# Side-chain swaps in a minibinder for dynein light chain

The target was dynein light chain from *Papaver nudicaule*.

Target sequence: MNISATGTTATKATKIRRMPSLEEAMKLATLADDLNVTVRSASMHVAMQQKAFLIARNLLAVDKSNKIVKPTPTQIALAIKKEFDASYGPAWHCIVGKSFGSFVTHSPGGFLYFSIDNLSLLLFKTEVQPVIQ

Starting binder: MKFRIREETDKNGLVVVIFHVDDDDDDDAYLILARQKDGKKDSKVRLYLANAGEELDLDDLSKYKKIGTVSEKRFKAIIDYLKVVYGNNQ

All structures and binding outcomes here were computed, with no affinity measurement behind them.

## Around target L22, E23 and M26

Round 1 placed I78→V in the starting binder and unfavorably shifted predicted binding. From the binder's helix, valine still reached target M26 and A29, but the pose moved. Binder I67 lost target M26, V85 lost target P20, and K73 lost its salt bridge to target D33. Isoleucine's extra carbon probably helped seat the helix, and the starting design remained the current lead.

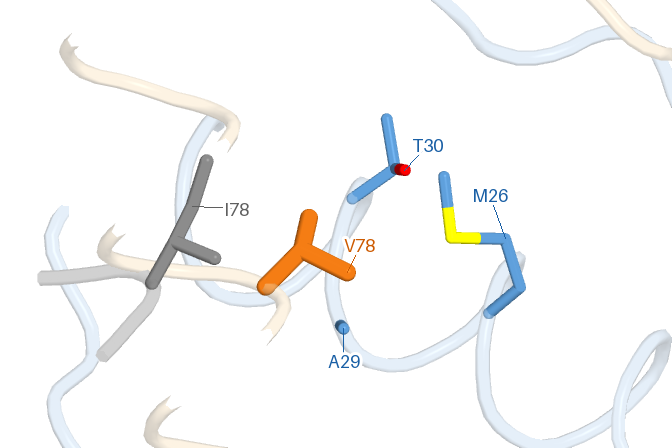
I78→V beside target M26, A29 and T30, with the old side chain gray, the new one orange and target residues blue. Here and below, any dashes link polar atoms that lie close in one sampled model; some don't hold up in repeat predictions, and the text doesn't count them.

Round 2 tried L49→V, and the binding outlook was likely neutral. Leucine on the binder's fourth strand had rested against target E23, which the shorter valine only grazed. Binder D26 also lost its salt bridge to target R18. Neither contact seemed essential, and the swap was not kept.

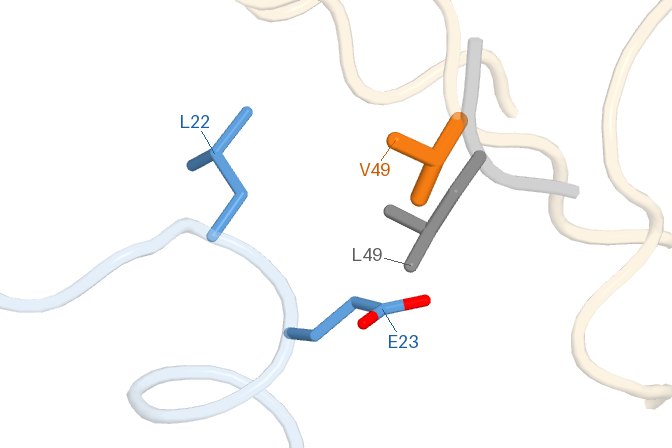
L49→V with target L22 and E23.

In round 3, with F19→Y and I67→E introduced, binding was expected to stay about the same. On the binder's second strand, tyrosine gave up phenylalanine's contact with target L22. On the fifth, glutamate still lay against target M26 but brought a negative charge near target E23. The possible repulsion carried no evident net cost, and the lead stood.

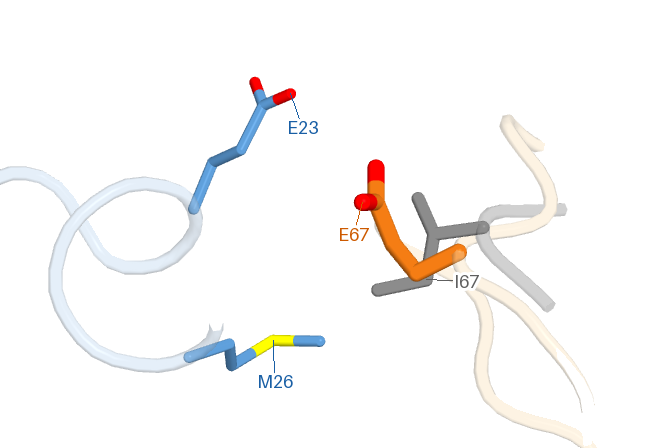
I67→E with target E23 and M26.

## The loop at binder 26 and the fourth strand

Round 4 put D26→S and A77→G into the current lead and lowered predicted binding. The loop serine lost aspartate's salt bridge to target R18, and the helix glycine lost alanine's contact with target D33. The pose shifted, and binder K73 also parted from D33. Since the R18 bridge had vanished harmlessly in round 2, helix-loosening glycine was the likelier cause, though it was not tested alone. Both swaps were dropped.

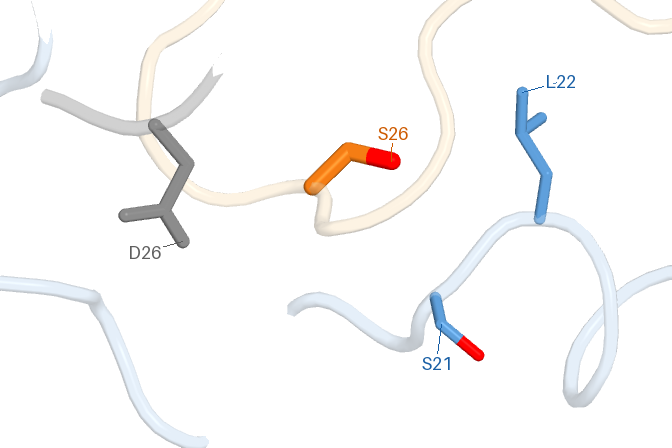
D26→S near target S21 and L22, with the old binder laid onto the new pose.

For L47→I in round 5, the binding outlook was likely neutral. Both side chains met target M26 from the binder's fourth strand, suggesting that the flexible methionine accepted either hydrophobic shape. Leucine stayed.

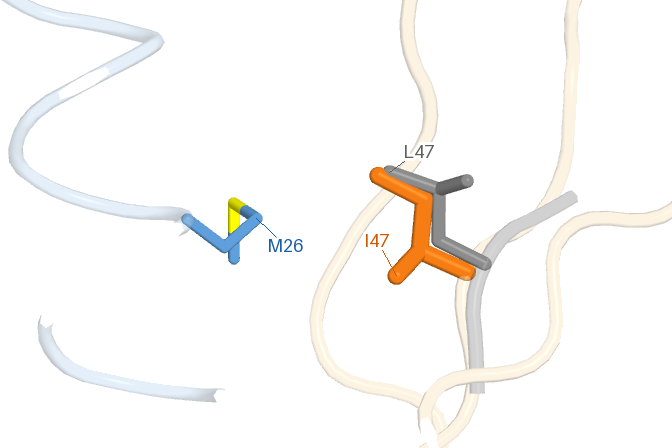
L47→I with target M26.

When round 6 introduced D26→E and L49→Q, modelled binding held about level. Glutamate kept the charge but not the bridge to target R18, and glutamine made no lasting contact with target E23. Binder V21 also let go of target L22, and binder L47 of target M26. Positions 26 and 49 again looked tolerant, and neither swap was adopted.

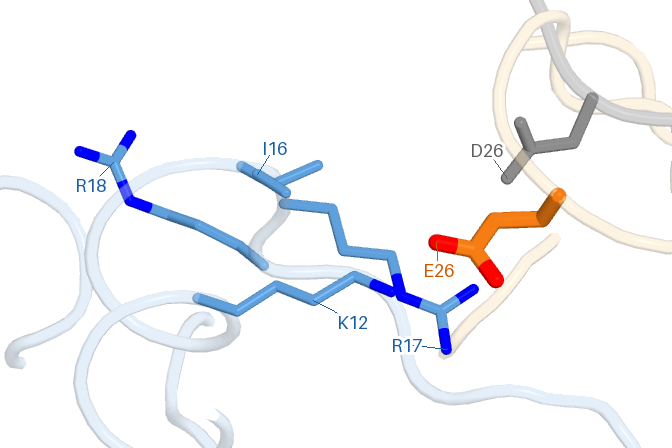
D26→E with target K12, I16, R17 and R18.

## Along the binder's helix

Round 7 brought M1→L and Y81→W into the current lead and shifted predicted binding very unfavorably. Binder M1 had touched target M19 from the chain's end. Binder Y81 had nestled among target A25, L28, A29 and V39 while hydrogen-bonding to target Q49. The variant could not be placed reliably, so its contacts were unknown. Tryptophan, bulkier and lacking the hydroxyl, plausibly fitted badly, but the swaps were not separated, and both were discarded.

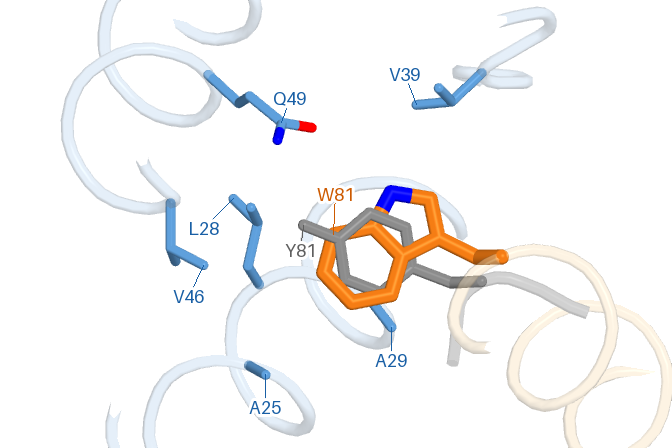
Y81→W with target A25, L28, A29, V39, V46 and Q49.

Round 8 paired K73→R with L82→N, and the binding outlook was likely negative. Arginine preserved the salt bridge to target D33. Asparagine only brushed target A25 and A29, where leucine had sat firmly against A25. The pose moved, and binder F3 replaced F19 against target L22. A polar amide on this hydrophobic face was the more plausible liability, and the lead was unchanged.

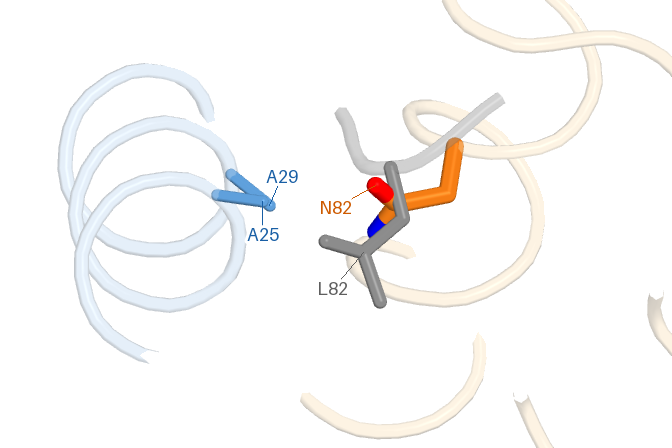
L82→N near target A25 and A29, with the old binder laid onto the new pose.

With I67→L and R74→T introduced in round 9, binding was predicted to improve. Leucine kept target M26 and also reached target E23. Threonine retained the contact with target T30 but traded arginine's salt bridges to target D33 and D34 for a hydrogen bond to D33. Exposed salt bridges often contribute little, and a short polar side chain may have suited the spot better. The pair went forward together as the current lead.

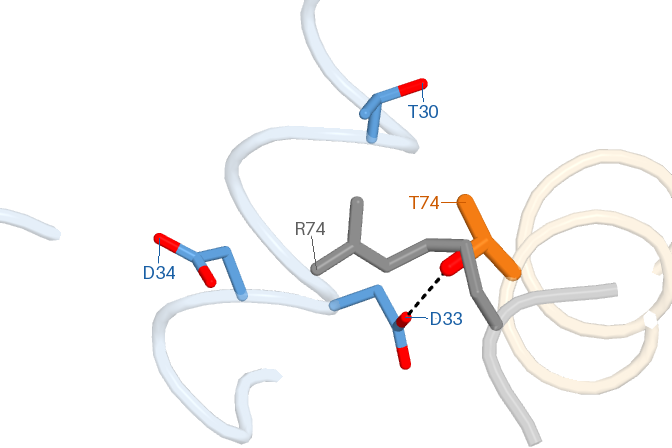
R74→T with target T30, D33 and D34.

## The binder's sheet and the edge at target D33

In round 10, F19→V favorably shifted the current lead's predicted binding. By then the binder's phenylalanine only skimmed target L22, as did the valine, while binder Y86 gained a contact with target P20. Valine suits strands, and removing the ring may have let the neighbors settle. The swap was carried forward.

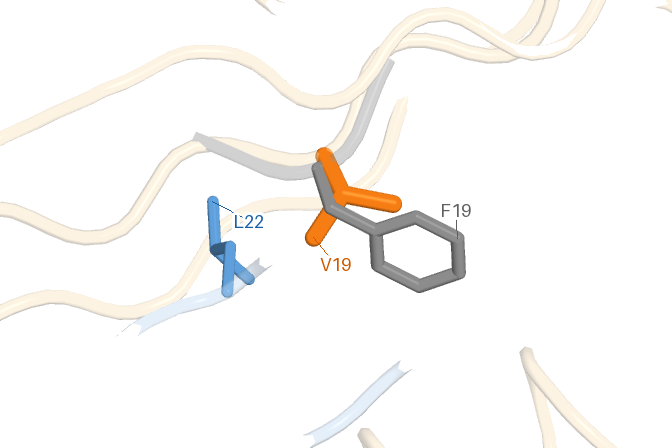
F19→V with target L22.

Round 11 combined E7→K with T74→R, for a likely negative binding outlook. Binder position 7, on the first strand, had no lasting target contact either way. Arginine restored the salt bridges to target D33 and D34, yet the pose shifted and binder L67 lost target E23. This supported threonine at 74, although the charge reversal at 7 could have contributed. Neither swap was kept.

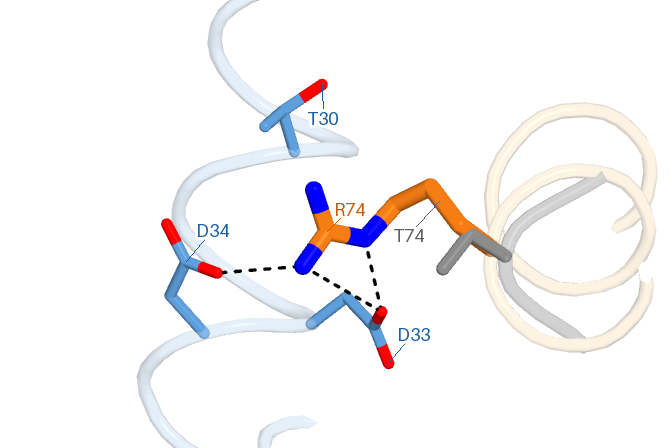
T74→R near target T30, D33 and D34, with the old binder laid onto the new pose.

When K66→M was introduced in round 12, binding was expected to weaken. Neither residue engaged the target from the binder's fifth strand, although neighboring L67 lost target E23. The contacts did not explain how that came about, and lysine stayed.

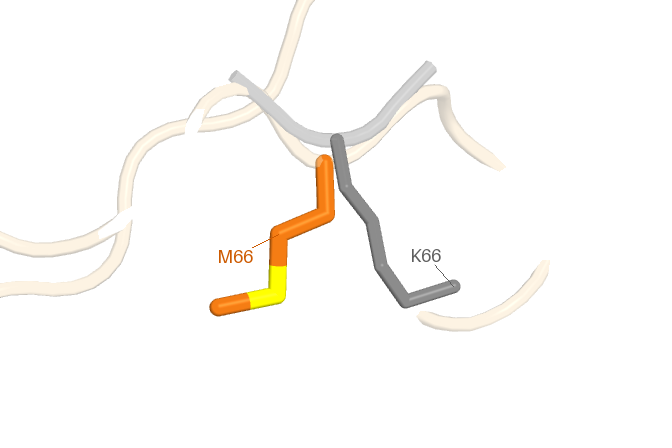
K66→M, with no target residue close enough to draw.

## The hydrophobic face and its margins

Round 13 placed I78→V and L82→F in the current lead and sharply reduced predicted binding. Valine kept target A29 but lost M26, while phenylalanine spread across target L22, A25 and M26. In the shifted pose, binder Y81 lost target A25, V84 moved from target S41 to V39, and V85 lost target P20. The ring may have pushed the helix out of place, though I78→V had already been unfavorable alone. The pair was set aside.

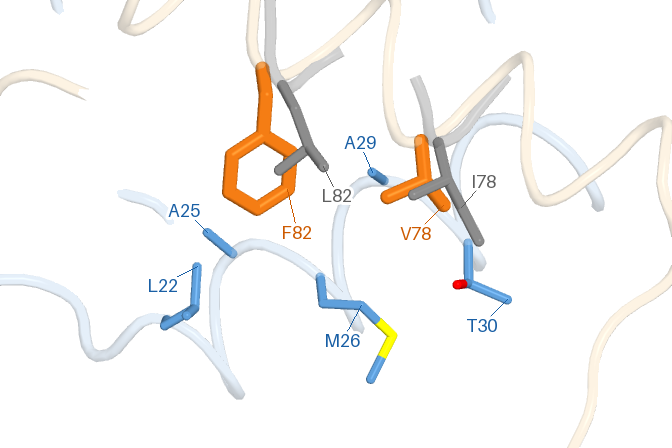
L82→F and I78→V with target L22, A25, M26, A29 and T30.

For T69→I in round 14, the binding outlook was likely neutral. Neither side chain on the binder's fifth strand made steady target contact, so the added hydrophobic surface apparently had nothing to cover. Threonine was retained.

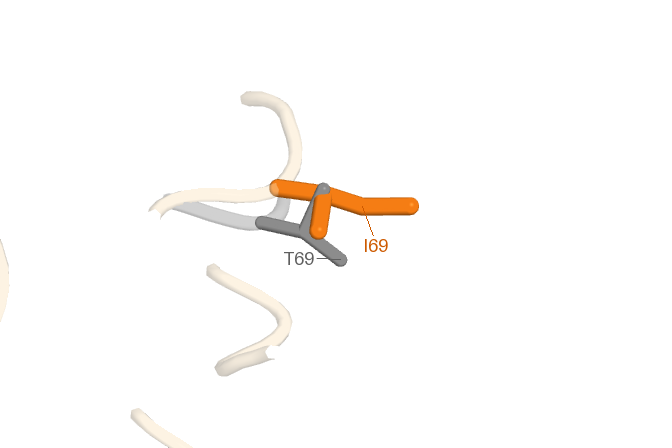
T69→I, with no target residue close enough to draw.

With M1→P and V85→R introduced in round 15, computed binding stayed about the same. Proline lost target M19, and arginine left target P20 to graze target M44 and Q49. Binder Y86 also lost M19 and its hydrogen bond to the P20 backbone. This margin seemed forgiving, and the dispensable M1 contact pointed further toward Y81→W as the cause in round 7. The lead did not change.

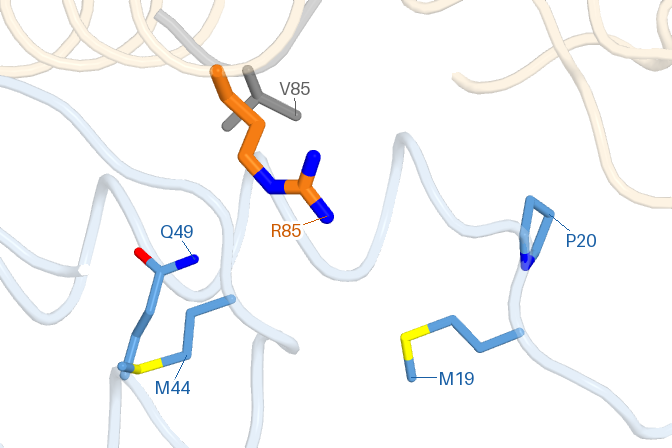
V85→R with target M19, P20, M44 and Q49.

Round 16 put Y81→L and L82→Q into the current lead, with a large unfavorable shift in predicted binding. No dependable pose emerged. Leucine lacked the ring that had filled the space among target A25, L28, A29 and V39, and the hydroxyl that had reached target Q49. Glutamine made a hydrophobic position polar. Either change could have undermined the interface, and both were dropped.

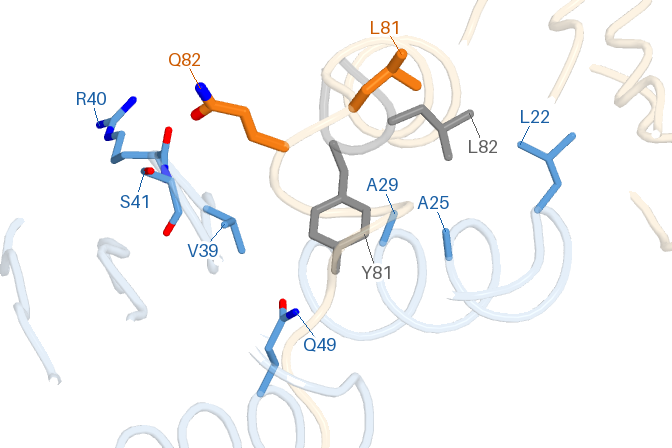
Y81→L and L82→Q near target L22, A25, A29, V39, R40, S41 and Q49, with the variant laid onto the earlier design's pose.

## The strands near target L22 and the helix's start

Round 17 tried V17→T with A29→T, and the binding outlook was likely positive. Binder position 17, on the second strand, stayed clear of the target. On the third strand, threonine settled against target L22, which alanine had hardly reached, while binder Y86 lost target A25. A slightly larger, strand-favoring residue plausibly filled a gap, though neither swap was tested alone. Both entered the current lead.

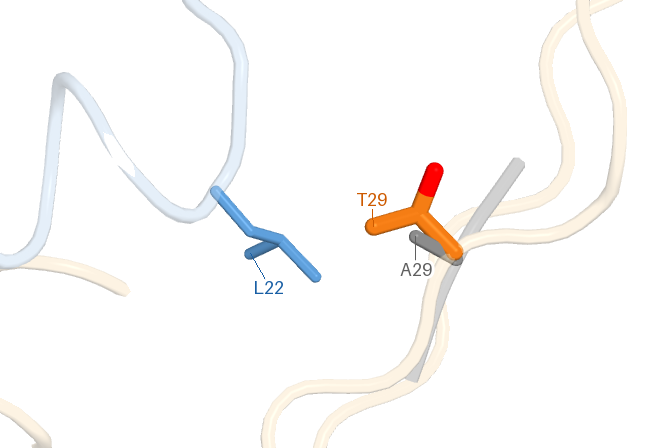
Binder A29→T with target L22.

When round 18 introduced E72→V, binding was expected to remain much the same. This position in the binder's helix had no steady target contact with either residue, which probably explained the indifference. Glutamate stayed.

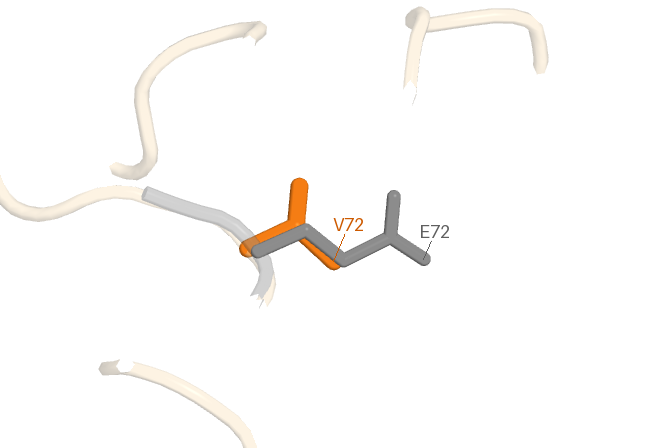
E72→V, with no target residue close enough to draw.

## The assembled interface

The best design was the lead from round 17, carrying V17→T, F19→V, A29→T, I67→L and R74→T. Its predicted binding was far better than the starting binder's, and its interface was modelled with confidence.

Final binder: MKFRIREETDKNGLVVTIVHVDDDDDDDTYLILARQKDGKKDSKVRLYLANAGEELDLDDLSKYKKLGTVSEKTFKAIIDYLKVVYGNNQ

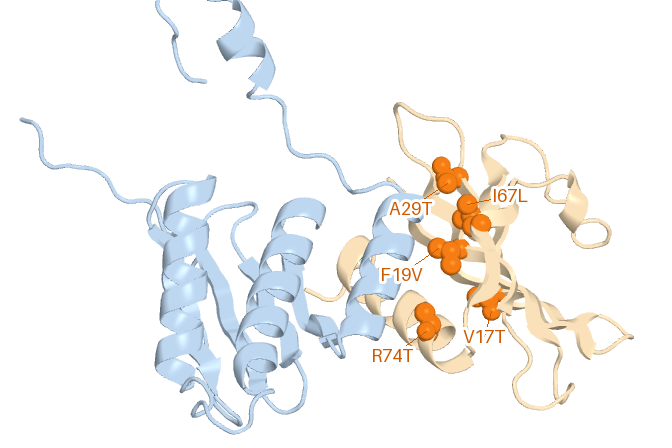
The whole final complex, with the target pale blue, the binder pale orange and side chains that differ from the start shown as orange spheres.

## What the target wants from a binder

The predictions favored a closely fitted hydrophobic face against the target helix running from L22 to D33. On the binder's helix, that meant isoleucine at 78 against target M26 and A29, and leucine at 82 against target L22 and A25. Tyrosine at 81 supplied a ring for target A25, L28, A29 and V39 and a hydroxyl for target Q49. Every variant altering these positions fared worse, although only I78→V was tested alone.

On the binder's sheet, the models favored modest side chains around target L22 (V19, V21, T29 and L31) and aliphatic ones against target M26 (L31, L47 and L67). At the edge by target D33, the preferred design had binder K73 for a salt bridge, a short hydrogen-bonding T74 and a small A77. Binder K65 paired with target E23, and Y86 hydrogen-bonded to the backbone of target P20 through L22, though neither was varied. Binder positions 1, 26, 49 and 85 appeared more tolerant.

The predictions argued against shortening binder 78, replacing the tyrosine at 81, putting polar or aromatic residues at 82, using glycine at 77, and choosing arginine at 74 merely for its salt bridges. They also favored keeping K66, even though it made no steady contact with the target.